# Designing a minibinder against UPF0342 protein ASD40_18825

The target is the UPF0342 protein ASD40_18825 from Bacillales, possibly just one domain of it. The binder is an 80-residue helical miniprotein.

Target sequence: MNVHDKAYELAKAIKESSEYKDMKECRSIINGDASSKSLLEDFRNRQNELQQKMAGGEMPTQEDMDKLQKRYEELALNPRINQLFDAERRLSIMLEDVQRIIAEPLEAMLK

Starting binder: MNNFLFFQVFQLALALIRRLFRLQERGEDPDEIIRLADKIAEEFEELAEETDDPDVKDLAKQFYNFFKRYKKKVKKKKKQ

Folding the sequences together gives this model.
Amino acid sequence: MNVHDKAYELAKAIKESSEYKDMKECRSIINGDASSKSLLEDFRNRQNELQQKMAGGEMPTQEDMDKLQKRYEELALNPRINQLFDAERRLSIMLEDVQRIIAEPLEAMLK
Amino acid sequence: MNNFLFFQVFQLALALIRRLFRLQERGEDPDEIIRLADKIAEEFEELAEETDDPDVKDLAKQFYNFFKRYKKKVKKKKKQ
């Protein structure tokens, strides 16, 4: 039994999973849809602007926070972005489960 | 990059900032505000250590520093 061989089998299983395939498809759809891609980029840019203001020591205003909350809610209404978020969440959960399984022998040893 | 997690962390941080601002506006005990800000900073420090996403890690570190600075600001006002 070789640990590295099993690790390669795990990587293959991840690539073949519905979570991985769904994520890959959602990203492809977003990259091919200028409107959805632009919404994500614009939201990230607006977050970066507020983030830089705060990093410079300025406190965000209520208006700053409200505007960003409204933009976030608009993202959530875009069906392609919503699918991307769902796919990201599902893939993250699966990878966390895998990480927990891998870590269990070491954690058991340290108890 | 996990856009969902990154955006959720940012929105959470803003909600916590709103909470601290409201407590200050109500005249809440500065020691309580300091304790809450310190607790929040610890949570972001833990997130920065636990996440594998470099963008989320960087964001968590920035909010850790923000809440640490906020705490110091409240401490200065208390001494005055």

The site is mostly helical and includes a loop carrying the target's Met59 and Pro60. The binder's first helix runs from the target's Phe85 and Glu88, past Gln47 and Met65, to this loop. Its third helix lies against the target's Gln51, Met54 and Met59.

All structures and binding effects here are computed, not measured, and may be mistaken. Each variant makes substitutions in the baseline, the best binder so far.

## 1. F6S+F21Y

What happens with F6S+F21Y?

Prediction: The variant binds better and becomes the baseline. The binder's Phe6 packs against the target's Gln47, which the smaller Ser6 only grazes. Further along the first helix, Tyr21 keeps phenylalanine's contacts with the target's Met59 and Met65 and adds a hydrogen bond to the Pro60 backbone. The new hydroxyl plausibly helps, though neither substitution is tested alone.

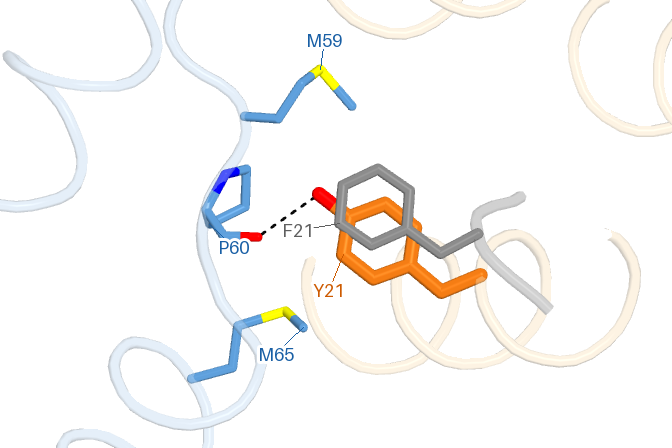
F21Y beside the target's Met59, Pro60 and Met65, with the old side chain gray, the new one orange and target residues blue. Here and below, any dashes link polar atoms that lie close in one sampled model; the text counts only contacts that most of the models share.

## 2. L14F+D52Y

How does L14F+D52Y compare?

Prediction: It binds better, and both substitutions carry forward. In the first helix, Phe14 retains leucine's packing on the target's Leu50 and Met65, trading Met54 for Leu68. In a binder loop, Asp52 hardly reaches the target, whereas Tyr52 rests on its Leu95. Either ring may help by covering nonpolar surface.

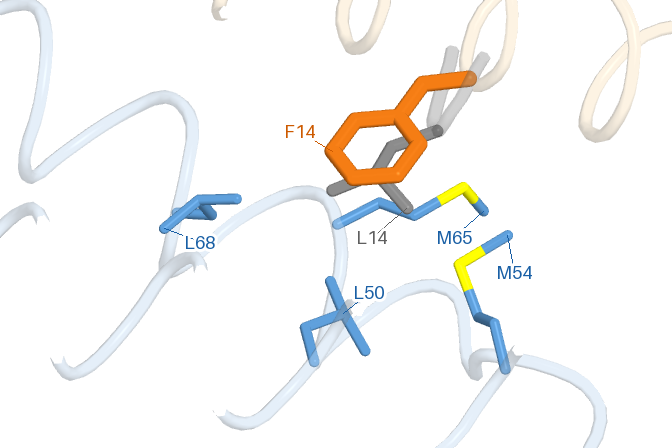
L14F with the target's Leu50, Met54, Met65 and Leu68.

## 3. F4Y+R18L

What does F4Y+R18L do?

Prediction: Binding is far worse, so the baseline stays. The binder's Tyr4 preserves the contacts of Phe4 with the target's Glu88 and Arg89. Leu18 still touches the target's Met65 but gives up arginine's salt bridge to Asp66 and hydrogen bond to Gln62. These polar losses are the likelier cause.

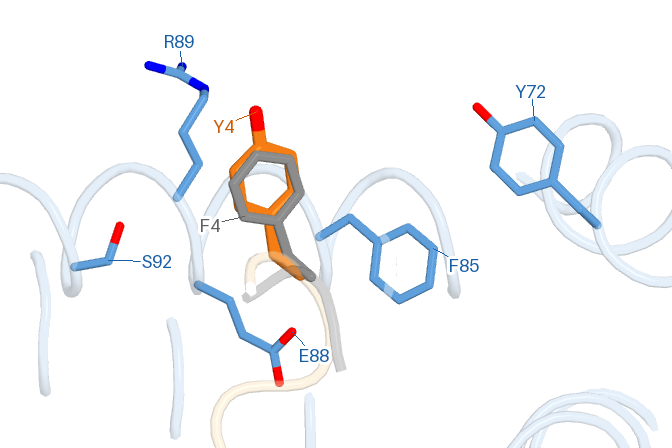
F4Y with the target's Tyr72, Phe85, Glu88, Arg89 and Ser92.

## 4. F10L+Q11F

Does F10L+Q11F change binding?

Prediction: Binding is about the same, and the baseline is kept. The binder's Leu10 holds the target's Gln47 but lets go of Gln51. Its neighbour Phe11 exchanges glutamine's hydrogen bond to the target's Gln69 for packing on Phe43, Leu68, Gln69 and Tyr72. Gains and losses may cancel.

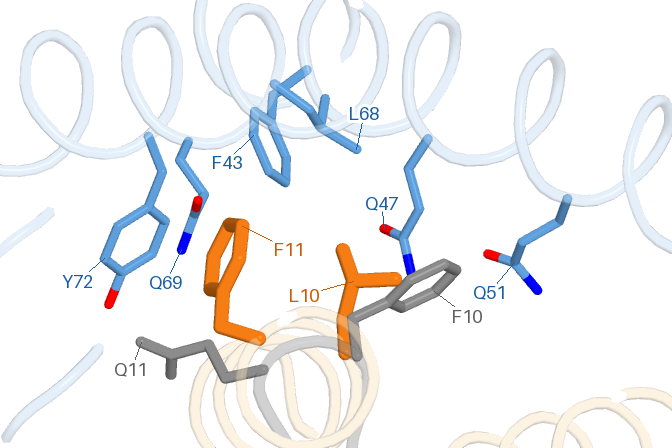
F10L+Q11F with the target's Phe43, Gln47, Gln51, Leu68, Gln69 and Tyr72.

## 5. I17W+E50H

How does I17W+E50H fare?

Prediction: It binds worse and is dropped. The binder's Ile17 sits against the target's Pro60 and Met65, while Trp17 meets Met59 instead. Nearby Phe14 loses the target's Leu50 and Leu68, suggesting that the bulky ring disturbs the fit. In the second helix, His50 packs on the target's Gln99, which glutamate only brushes.

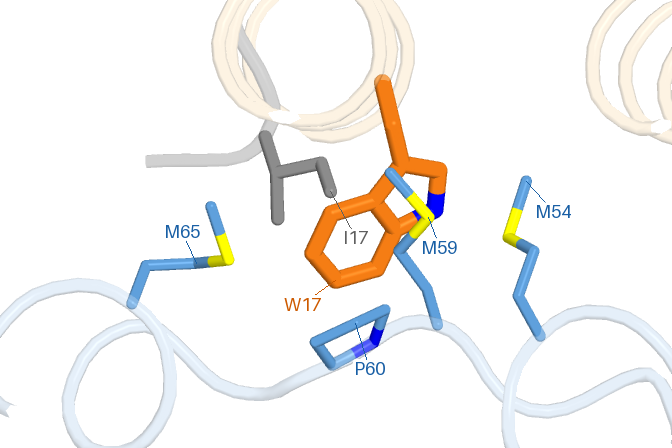
I17W with the target's Met54, Met59, Pro60 and Met65.

## 6. F4E+R18H

What follows from F4E+R18H?

Prediction: The variant binds far worse and is discarded. The binder shifts on the target. Its Glu4 forms a salt bridge with the target's Arg27, but loses the packing on Arg89 and brings negative charge close to Glu88. His18 offers the target's Asp66 a hydrogen bond in place of a salt bridge. Both charge changes could contribute.

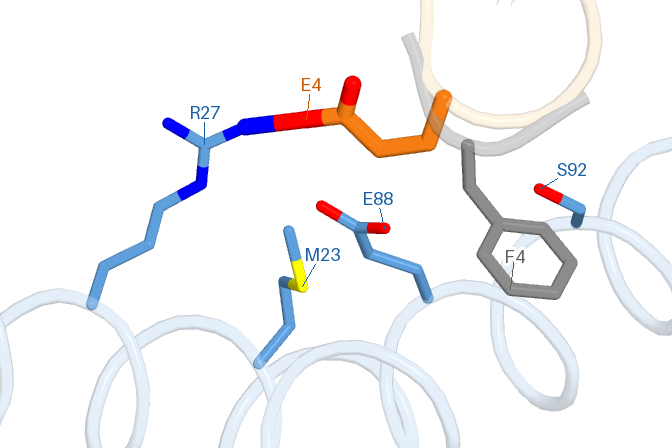
F4E with the target's Met23, Arg27, Glu88 and Ser92, the old binder overlaid on the new pose.

## 7. R18I+R69L

What is the effect of R18I+R69L?

Prediction: Binding is worse, leaving the baseline unchanged. The binder's Ile18 packs on the target's Met65 but cannot make arginine's polar links to Gln62 and Asp66. In the third helix, Leu69 replaces a loosely engaged arginine and reaches the target's Met59, apparently without making up the loss.

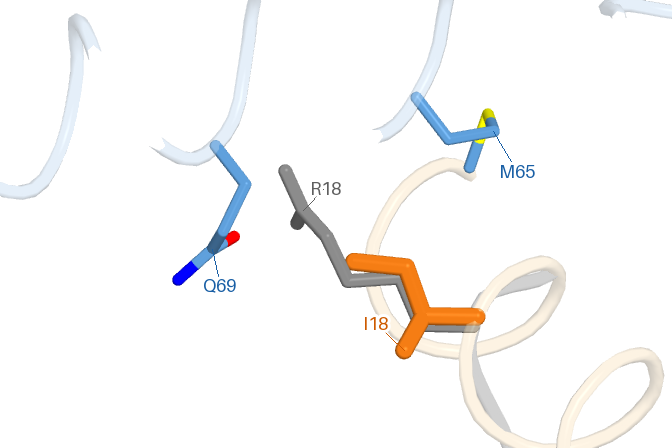
R18I with the target's Met65 and Gln69, the old binder overlaid on the new pose.

## 8. M1W+L5N

Where does M1W+L5N lead?

Prediction: This pair binds worse and is set aside. At the binder's tip, Met1 packs on the target's Arg44, but Trp1 finds no stable partner. Asn5 leaves leucine's place on the target's Ser92 for Phe85 and a hydrogen bond to Glu88. Meanwhile the binder's Asn2 loses its hold on that glutamate, so the rearrangement may cost more than it adds.

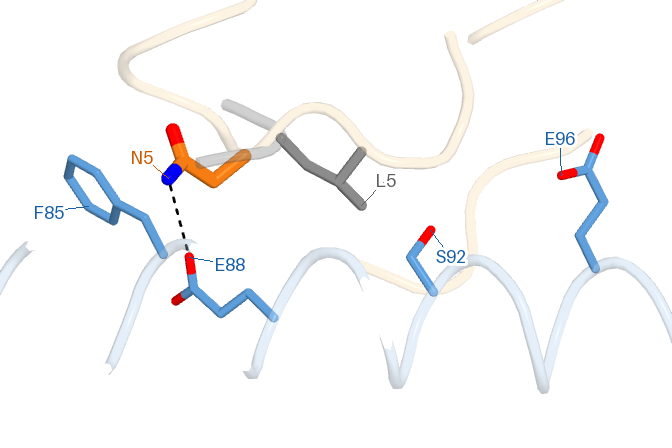
L5N with the target's Phe85, Glu88, Ser92 and Glu96.

## 9. R18M+Y21K

How does the binder respond to R18M+Y21K?

Prediction: It binds worse, and neither substitution is kept. The binder's Met18 makes no lasting contact where arginine engages the target's Gln62, Met65 and Asp66. Lys21 still touches the target's Met59 but lacks tyrosine's hydrogen bond to the Pro60 backbone. Both losses probably loosen this end of the helix.

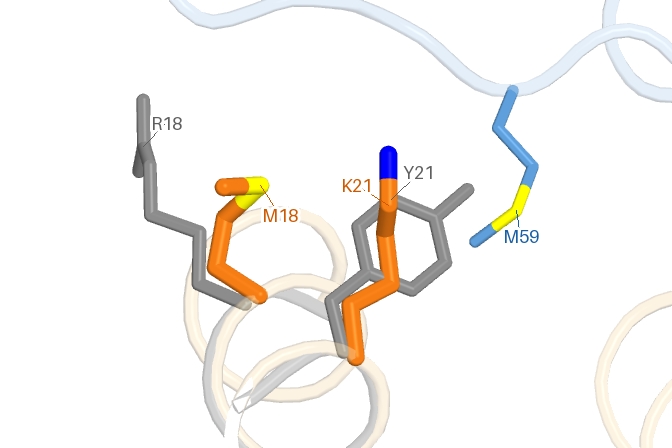
R18M+Y21K with the target's Met59, the old binder overlaid on the new pose.

## 10. Y52V+F66Y

What comes of Y52V+F66Y?

Prediction: Binding is far worse, and the baseline stands. The binder's Val52 touches the target's Gln99 instead of Leu95. In the third helix, Tyr66 packs on the target's Met54, Met59 and Pro60 just as phenylalanine does. A hydroxyl may sit poorly in that nonpolar patch, but the contacts do not explain so large a drop.

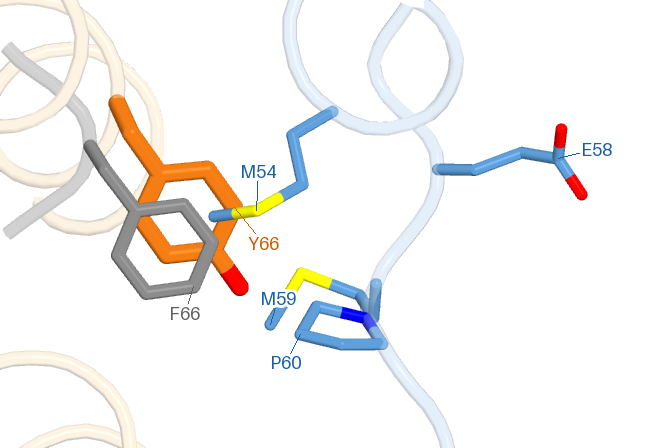
F66Y with the target's Met54, Glu58, Met59 and Pro60.

## 11. N3R+V9L

Does N3R+V9L make a difference?

Prediction: The variant binds worse and is not adopted. The binder's Asn3 packs on the target's Phe85 and hydrogen-bonds to Glu88 through both side chain and backbone. Arg3 scarcely meets Glu88 despite its opposite charge, perhaps because it is too long. Binder position 9 has no consistent target contact as either valine or leucine.

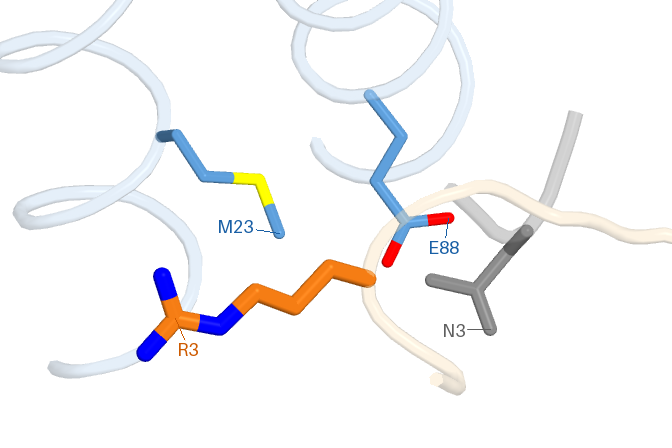
N3R with the target's Met23 and Glu88, the old binder overlaid on the new pose.

## 12. F4Y+Q62M

What does F4Y+Q62M bring?

Prediction: It binds better and becomes the baseline. The binder's Tyr4 keeps its contacts with the target's Glu88 and Arg89 and adds Phe85. In the third helix, Met62 gives up glutamine's hydrogen bond to the target's Gln51 but extends its packing to Met54 and Ala55, a surface suited to a flexible nonpolar chain. Credit cannot be divided, though the result points to R18L as the main problem in variant 3.

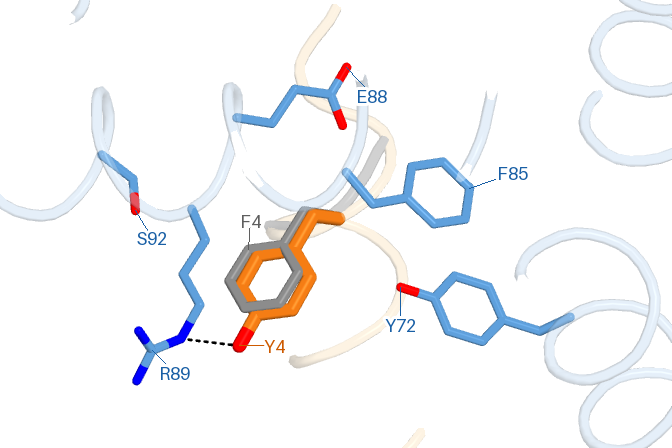
F4Y with the target's Tyr72, Phe85, Glu88, Arg89 and Ser92.

## 13. N3P+F63Y

How does N3P+F63Y turn out?

Prediction: It binds far worse and is dropped. Proline has neither a backbone NH nor a polar side chain, and the binder's Pro3 loses asparagine's contacts with the target's Arg44, Phe85 and Glu88. In the third helix, Tyr63 packs on the target's Met54 as phenylalanine does, making position 3 the more evident suspect.

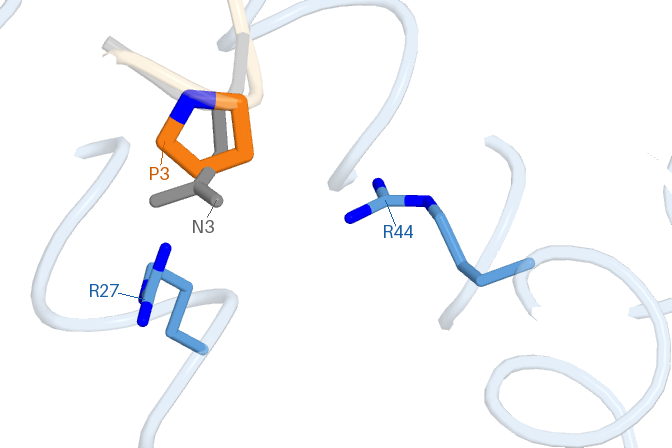
N3P with the target's Arg27 and Arg44, the old binder overlaid on the new pose.

## 14. N2I+L59F

What changes with N2I+L59F?

Prediction: Binding is worse, so the baseline remains. The binder's Ile2 still touches the target's Glu88 but lacks asparagine's hydrogen bond to its backbone, a possible cause. In the third helix, Phe59 packs on the target's Gln51 like leucine, gaining no partner for its extra bulk.

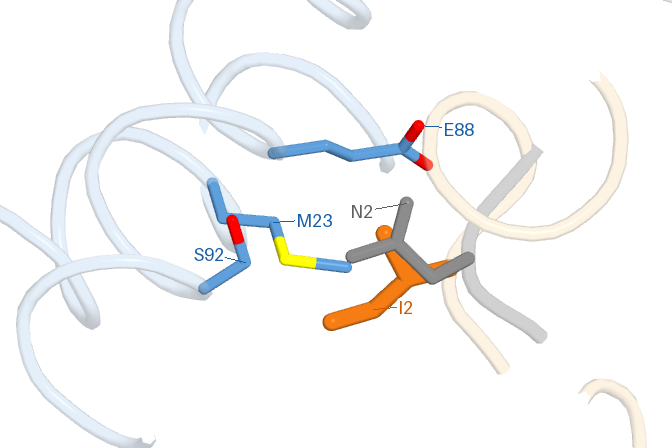
N2I with the target's Met23, Glu88 and Ser92.

## 15. R18K+F63Y

What results from R18K+F63Y?

Prediction: This variant binds worse and is not kept. The binder's Lys18 preserves the salt bridge to the target's Asp66 and packing on Met65, but loses the hydrogen bonds to Gln62 and Gln69. Charge alone may not replace arginine's branched hydrogen-bonding tip. Tyr63 again rests on the target's Met54 and could share the blame.

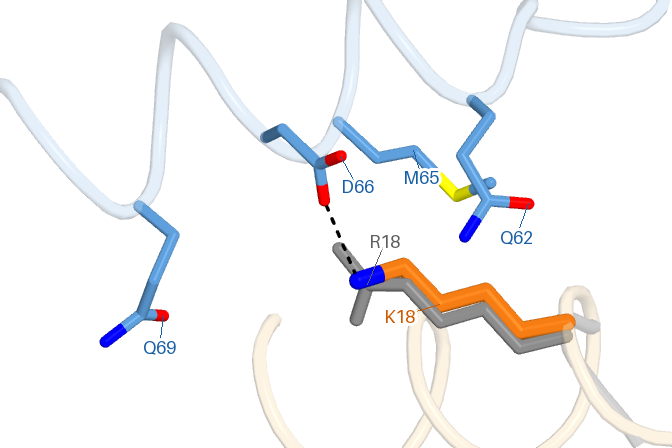
R18K with the target's Gln62, Met65, Asp66 and Gln69.

## 16. Y21G+F66Y

How does Y21G+F66Y perform?

Prediction: Binding is far worse, and the baseline holds. The binder's Gly21 loses tyrosine's contacts with the target's Met59, Pro60 and Met65, and may also weaken the helix. Tyr66 retains phenylalanine's partners, yet accompanies a large drop here as in variant 10, so it too is suspect.

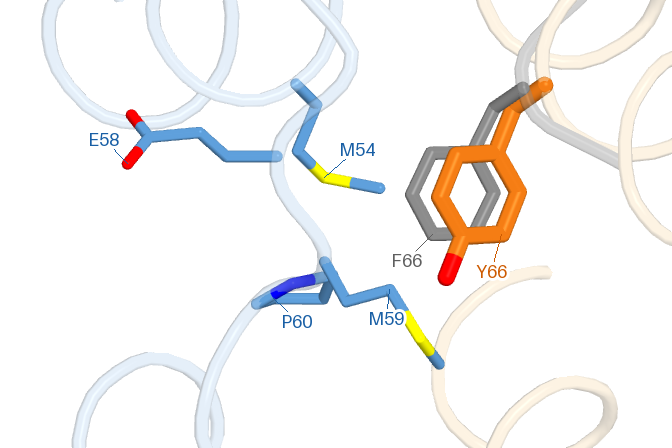
F66Y with the target's Met54, Glu58, Met59 and Pro60.

## 17. I17M+Y52E

What happens with I17M+Y52E?

Prediction: It binds worse and is discarded. The binder's Met17 keeps isoleucine's packing on the target's Pro60 and Met65 and adds Met54. Glu52 touches the target's Gln99 but abandons Ser92, Leu95 and Glu96. Losing the ring, and putting an acid near that glutamate, seems the likelier cost.

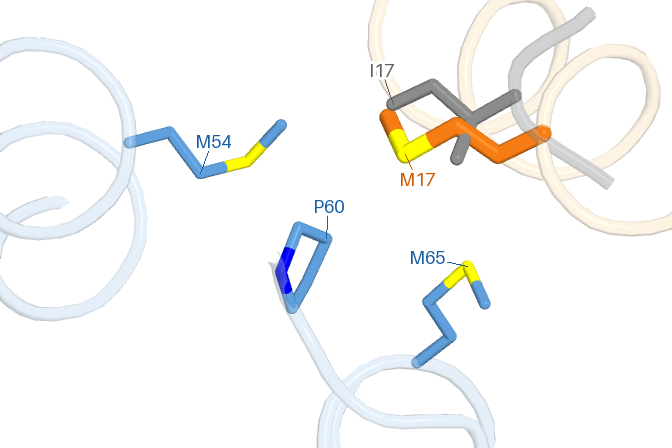
I17M with the target's Met54, Pro60 and Met65.

## The best design

Variant 12 is the best overall. It carries F4Y+F6S+L14F+F21Y+D52Y+Q62M and is predicted to bind far better than the starting binder, with a confidently modelled interface.

Final binder: MNNYLSFQVFQLAFALIRRLYRLQERGEDPDEIIRLADKIAEEFEELAEETYDPDVKDLAKMFYNFFKRYKKKVKKKKKQ

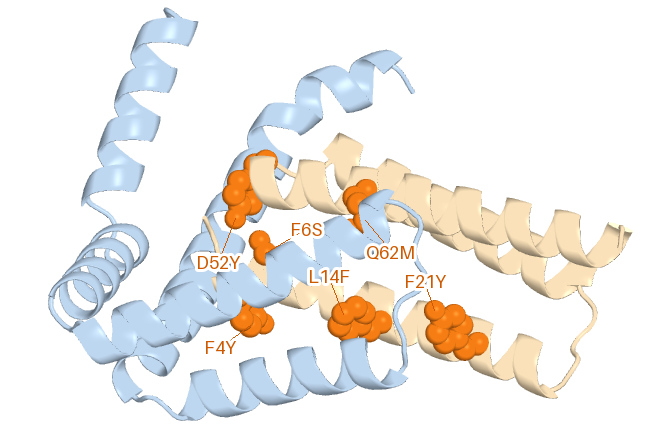
The final complex, with the target pale blue, the binder pale orange and side chains that differ from the start as orange spheres.

## What this target wants

Because substitutions come in pairs, preferences at single positions are inferences. The predictions favor a nonpolar middle with polar anchors at both ends of the binder's first helix. At one end, Asn2 and Asn3 hydrogen-bond to the target's Glu88, with an aromatic residue at binder position 4 against Phe85 and Arg89. At the other, Arg18 engages the target's Asp66, Gln62 and Gln69, while Tyr21 bonds to the Pro60 backbone.

Between these anchors, the binder's Phe7, Phe10, Phe14 and Ile17 cover a strip including the target's Phe43, Gln47, Leu50, Met65 and Leu68, and a small serine suffices at binder position 6. The predictions also favor nonpolar Met62, Phe63 and Phe66 in the binder around the target's Met54, and Tyr52 over its Leu95.

In the binder, they argue against replacing Arg18, even with lysine, or giving up Asn2, Asn3, Tyr21 or Tyr52. Glutamate at position 4, tryptophan at 17 and tyrosine at 63 or 66 also appear only in variants predicted to bind worse.